A surface that mixes acidic and basic side chains with exposed backbone poses an awkward problem: a charge that suits one residue may repel its neighbor. Here an antibody Fv faces such a surface on a HicA family toxin, part of a toxin-antitoxin system. All structures and binding outcomes below are computed predictions, not laboratory measurements.

Target sequence: MTGTTPEHLSEHHRTTLEQIERHPTSHNLEWHAVLALLEEAADVREEHDGKYIVKLGEERLVLTRPRHKDVDEQMIVDLRHLFTSAGYLPTGE

Starting Fv: VH: QVQLVQSGAEVKKPGASVKVSCKAFGYIFTDSYMHWVRQAPGQGLEWVGWINARSGDTRYAQKFQGRVTMTRDTSISTAYMELSRLRSDDTAVYYCARRGAFKHQEEDEYWGQGTMVTVSS VL: DIQMTQSPSSVSASVGDRVTIACQASQSIYNDLNWYQQRPGKAPQLLIYKASNLRSGVPSRFSGSGSGTDFTLTINSLQPEDFATYYCQQDEGRPRTFGGGTKLEIK

Binder residues carry H: for the heavy chain or L: for the light chain, and target residues have no prefix. Numbering is sequential along each chain.

## Trial 1

With glutamate in place of H:Arg54 and threonine in place of H:Phe102, is the Fv predicted to bind less well?

Yes, less well than the start. H:Glu54 keeps contact with Thr91 but loses Gly87, while H:Thr102 keeps Tyr88 but loses Pro6. The smaller side chains probably cover these loops less fully.

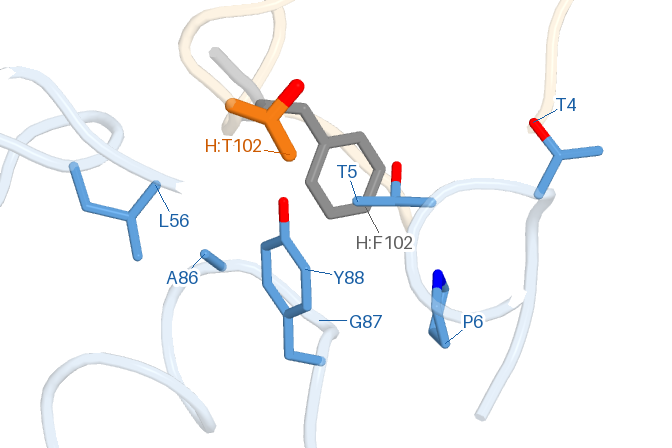
Threonine in place of H:Phe102 near Pro6 and Tyr88, with the old side chain gray, the new one orange and target residues blue. These views use one predicted model apiece and draw its polar contacts as dashes; some don't hold up in repeat predictions, and the text doesn't count them.

## Trial 2

How is predicted binding affected by arginine in place of H:Tyr33, isoleucine in place of H:Phe102, threonine in place of L:Lys50 and aspartate in place of L:Glu92?

Very negatively. No reliable pose emerges, so the new contacts are unknown. The substitutions put at risk the tyrosine's fit against Gly57 and Glu58, the phenylalanine's packing, and salt bridges to Asp43, Arg45 and Lys55.

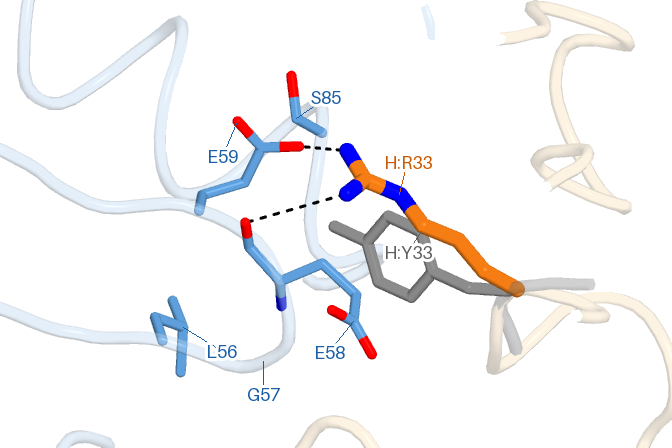
Arginine in place of H:Tyr33, near Gly57 and Glu58.

## Trial 3

Is predicted binding preserved with lysine in place of H:Tyr33, phenylalanine in place of H:Trp50, threonine in place of L:Asp91 and aspartate in place of L:Arg96?

No, it is greatly reduced, and the Fv cannot be placed with confidence. All four original residues surround Glu58. Reshaping its aromatic walls while turning a positive partner negative plausibly spoils that pocket.

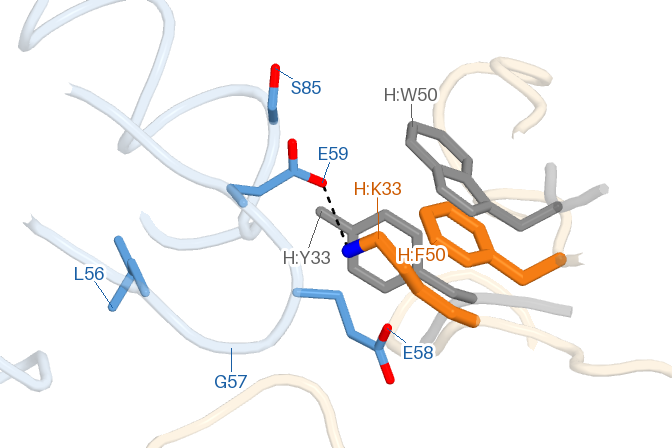
Lysine in place of H:Tyr33 and phenylalanine in place of H:Trp50, near Glu58.

## Trial 4

Keep, cut or indifferent: histidine in place of H:Arg54, tyrosine in place of H:Phe102, arginine in place of L:Tyr30 and asparagine in place of L:Asp32?

Cut; predicted binding worsens sharply, and the pose is uncertain. L:Tyr30 lies against Arg45, which an arginine might repel, and L:Asn32 lacks the charge that pairs with Lys55.

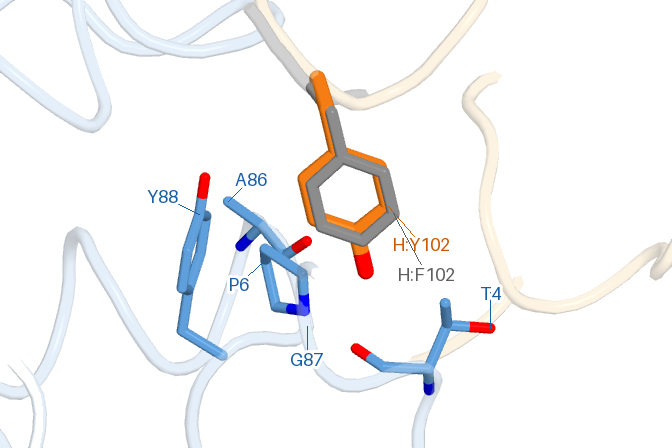
Tyrosine in place of H:Phe102, overlaid on the earlier pose near Pro6 and Tyr88.

## Trial 5

With lysine in place of H:Arg54 and serine in place of L:Arg96, is weaker binding expected?

No, it is predicted to be about the same, and the starting design stays. H:Lys54 hydrogen-bonds to the Gly87 backbone, while L:Ser96 gives up a salt bridge to Glu58. H:Arg99 and L:Arg94 still pair with that glutamate, perhaps cushioning the loss.

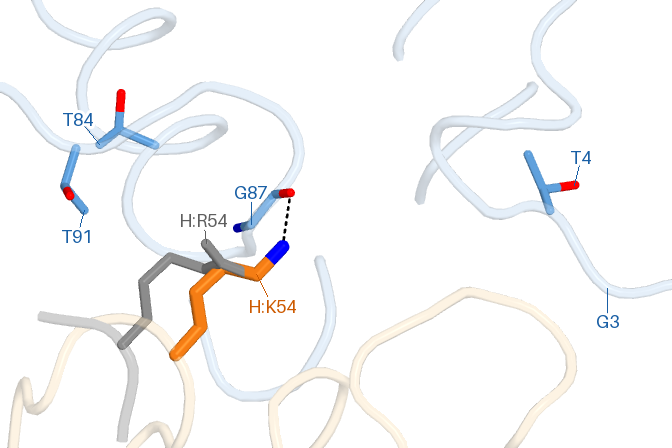
Lysine in place of H:Arg54, near Gly87 and Thr91.

## Trial 6

How do asparagine in place of H:Tyr33 and phenylalanine in place of L:Lys50 affect modelled binding?

Negatively. H:Asn33 still meets Glu58 but loses the hydrogen bond to its backbone and the contact with Gly57. L:Phe50 only grazes Asp43, where lysine forms a salt bridge. Either loss could matter.

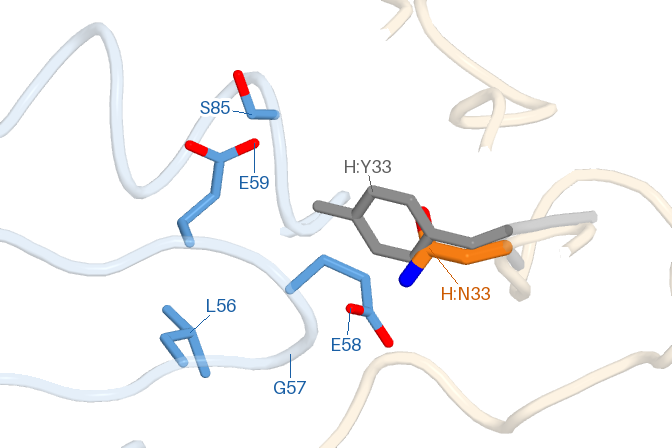
Asparagine in place of H:Tyr33, near Gly57 and Glu58.

## Trial 7

Does predicted binding hold with aspartate in place of H:Asn52, asparagine in place of H:Arg54, lysine in place of H:Asp57 and phenylalanine in place of L:Lys50?

No, it falls steeply, leaving no trustworthy pose. Possible causes are disruption of the heavy-chain loop facing Ser85 and Gly87, and removal, again, of the positive partner for Asp43.

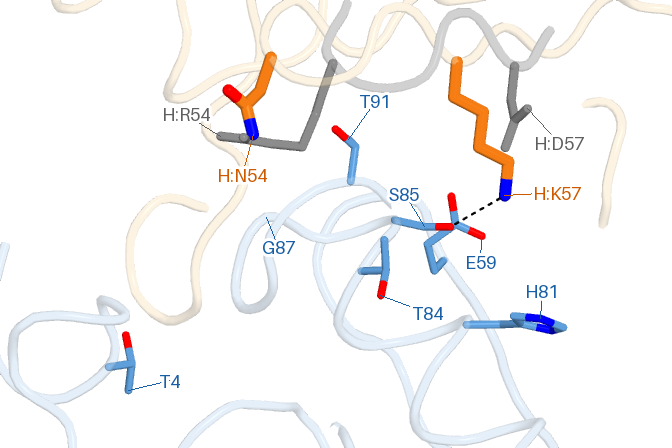
Lysine in place of H:Asp57 and asparagine in place of H:Arg54, near Ser85 and Gly87.

## Trial 8

What is the call on glutamine in place of both H:Glu106 and H:Glu107, asparagine in place of L:Asp32 and serine in place of L:Asp91?

Indifferent; computed binding is flat, and nothing is carried forward. Like-charge encounters with Asp43 and Glu58 disappear, but so do salt bridges to Lys55 and Arg60, and that from L:Arg94 to Glu58. Gains and losses may cancel.

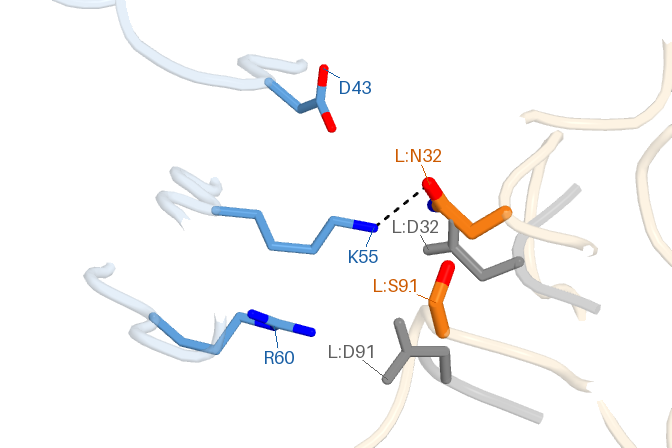
Serine in place of L:Asp91 and asparagine in place of L:Asp32, near Lys55 and Arg60.

## Trial 9

Do aspartate in place of H:Lys103 and lysine in place of L:Arg96 weaken predicted binding?

Yes, they do. H:Lys103 hydrogen-bonds to the backbone of Glu39 and Ala42 at a helix end, where exposed carbonyls generally welcome positive charge. Aspartate loses these bonds and sits near the similarly charged Asp43. It is the likelier cause, since L:Lys96 keeps the Glu58 salt bridge.

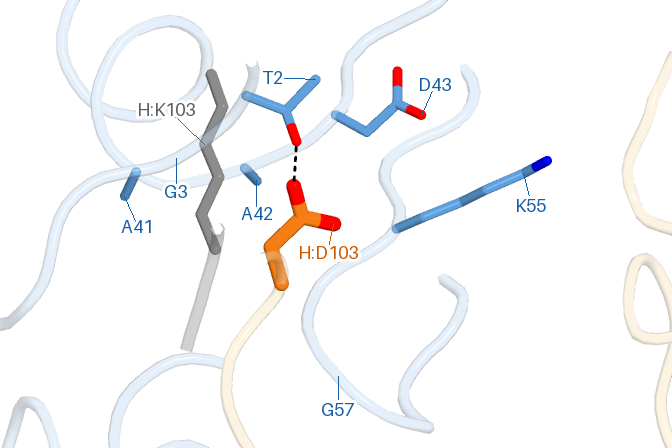
Aspartate in place of H:Lys103, near Ala42 and Asp43.

## Trial 10

How does modelled binding respond to leucine in place of H:Asp57, valine in place of H:Phe102, glutamate in place of L:Arg94 and lysine in place of L:Arg96?

Hardly at all, so the start remains the best design so far. H:Leu57 rests against Ser85, and H:Val102 trades Pro6 and Tyr88 for Thr4 and Thr5. L:Glu94 puts negative charge beside Glu58, perhaps offset by the bridge L:Lys96 retains and a new one from H:Arg59 to Glu59.

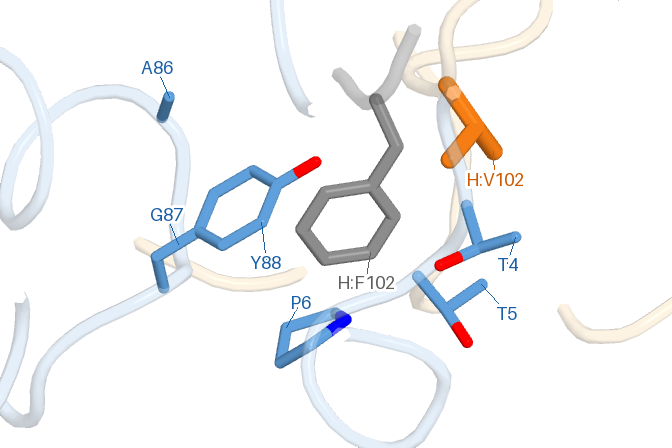
Valine in place of H:Phe102, near Thr4, Thr5 and Pro6.

## Trial 11

Is predicted binding preserved with isoleucine in place of L:Tyr30 and phenylalanine in place of L:Gly93?

Preserved and improved, making this the best design so far. L:Ile30 maintains contact with Arg45, while L:Phe93 leans against Arg60, where glycine has no steady contact. The added surface may help, as may a new hydrogen bond from L:Arg94 to the Gly57 backbone.

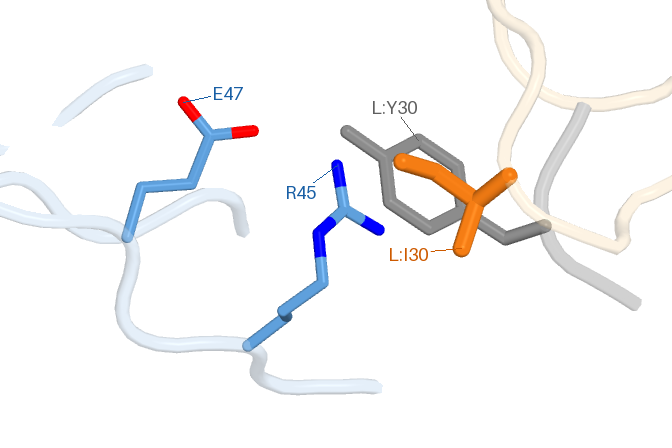
Isoleucine in place of L:Tyr30, near Arg45 and Glu47.

## Trial 12

Keep, cut or indifferent: serine in place of H:Asp57, tyrosine in place of H:Phe102, aspartate in place of L:Ile30 and glutamine in place of L:Arg94?

Keep; predicted binding improves, and all four carry forward. L:Asp30 adds a salt bridge to Arg45, H:Ser57 meets Ser85, and H:Tyr102 reaches Thr4 as well as Thr5, Pro6 and Tyr88. L:Gln94 exchanges a salt bridge with Glu58 for a hydrogen bond to its backbone, and L:Phe93 leaves Arg60. The same tyrosine appears in trial 4, suggesting that the accompanying substitutions matter greatly.

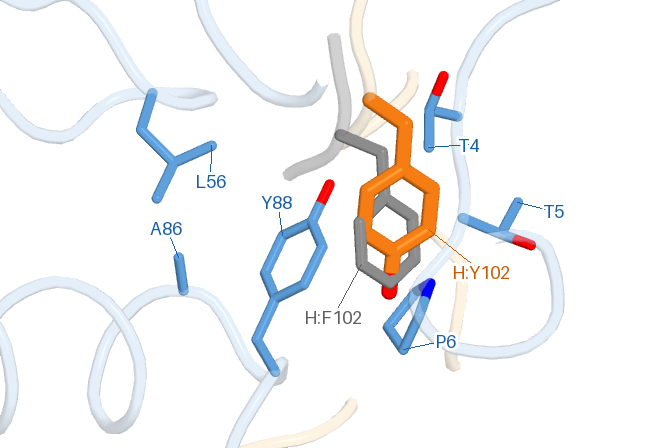
Tyrosine in place of H:Phe102, near Thr4, Pro6 and Tyr88.

## Trial 13

Is binding predicted to weaken with serine in place of H:Asn52, glycine in place of H:Arg54, arginine in place of H:Ser55 and asparagine in place of H:Arg99?

Yes, greatly. Salt bridges from H:Arg54 to Glu7 and H:Arg99 to Glu58 vanish, as does the H:Tyr33 hydrogen bond. H:Ser52 bonds to the Ser85 backbone and H:Arg55 lies along Thr84, Ser85 and Thr91, apparently too little to compensate.

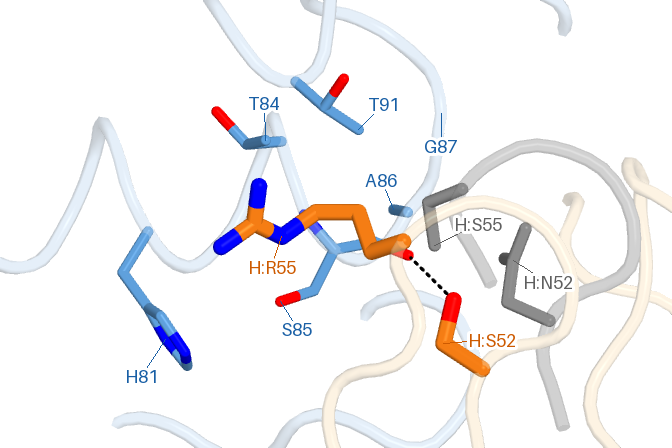
Arginine in place of H:Ser55 and serine in place of H:Asn52, near Thr84 and Ser85.

## Trial 14

How is computed binding affected by threonine in place of H:Ile28 and asparagine in place of H:Glu109?

Positively, and both are kept. Neither position steadily contacts the target before or after, so direct contacts do not explain the gain. Elsewhere, H:Arg59 pairs with Glu59, and Arg60 switches from L:Asp91 to L:Glu92 and L:Phe93.

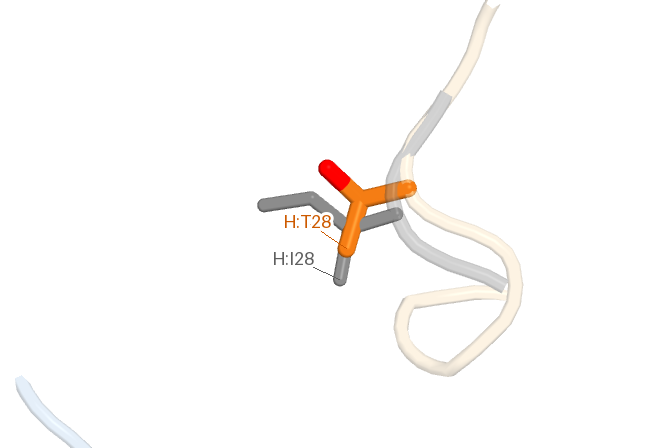
Threonine in place of H:Ile28, with no target residue close enough to draw.

## Trial 15

Is predicted binding preserved with arginine in place of H:Tyr33 and lysine in place of H:Arg54?

No, it drops far below the best design so far, with no dependable pose. Because H:Lys54 is tolerated in trial 5, albeit in a different background, suspicion falls on losing the tyrosine against Gly57 and Glu58.

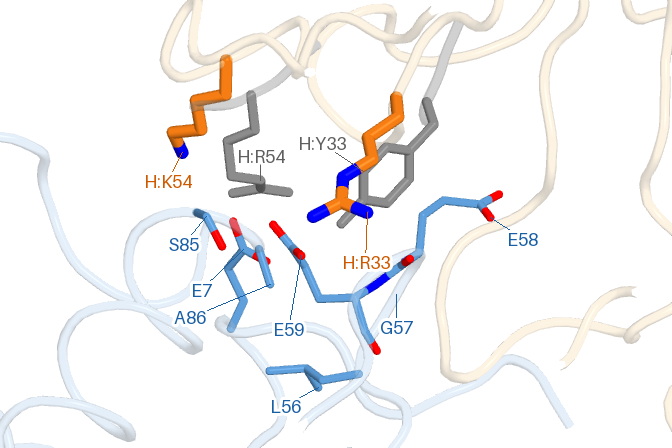
Arginine in place of H:Tyr33 and lysine in place of H:Arg54, overlaid on the earlier pose near Glu7 and Glu58.

## What the predictions favor

The best design overall comes from trial 14, builds on trials 11 and 12, and is predicted to bind far better than the start.

Final Fv: VH: QVQLVQSGAEVKKPGASVKVSCKAFGYTFTDSYMHWVRQAPGQGLEWVGWINARSGSTRYAQKFQGRVTMTRDTSISTAYMELSRLRSDDTAVYYCARRGAYKHQEEDNYWGQGTMVTVSS VL: DIQMTQSPSSVSASVGDRVTIACQASQSIDNDLNWYQQRPGKAPQLLIYKASNLRSGVPSRFSGSGSGTDFTLTINSLQPEDFATYYCQQDEFQPRTFGGGTKLEIK

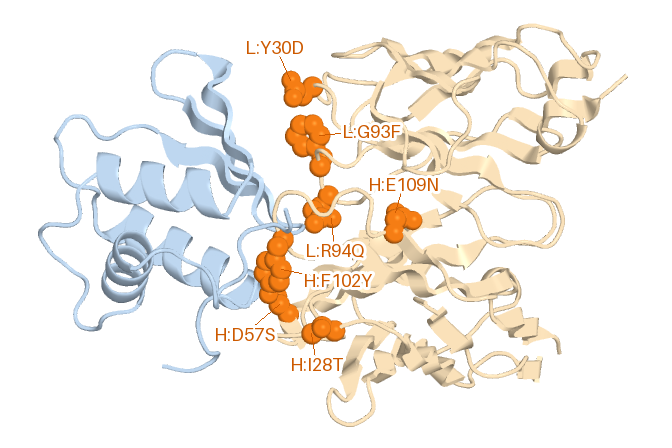
The final complex, with the target pale blue, the binder pale orange and side chains that differ from the start as orange spheres.

The predictions favor an aromatic, positively charged pocket around Glu58, built from H:Tyr33, H:His35, H:Trp50, H:Arg99 and L:Arg96, although the last can be replaced. Nearby they favor matched charges: L:Asp30, L:Asp32 and L:Glu92 toward the basic patch of Arg45, Lys55 and Arg60, L:Lys50 toward Asp43, and H:Lys103 at the helix end. H:Tyr102 and L:Phe93 supply aromatic packing, while small polar residues at H:52, H:55 and H:57 meet Ser85 and Ala86.

Since substitutions always come in groups, individual roles remain inferences. Still, the predictions argue against replacing H:Tyr33 or L:Lys50, stripping out H:Arg54 and H:Arg99 together, or placing an acid at H:103 or a base at L:30.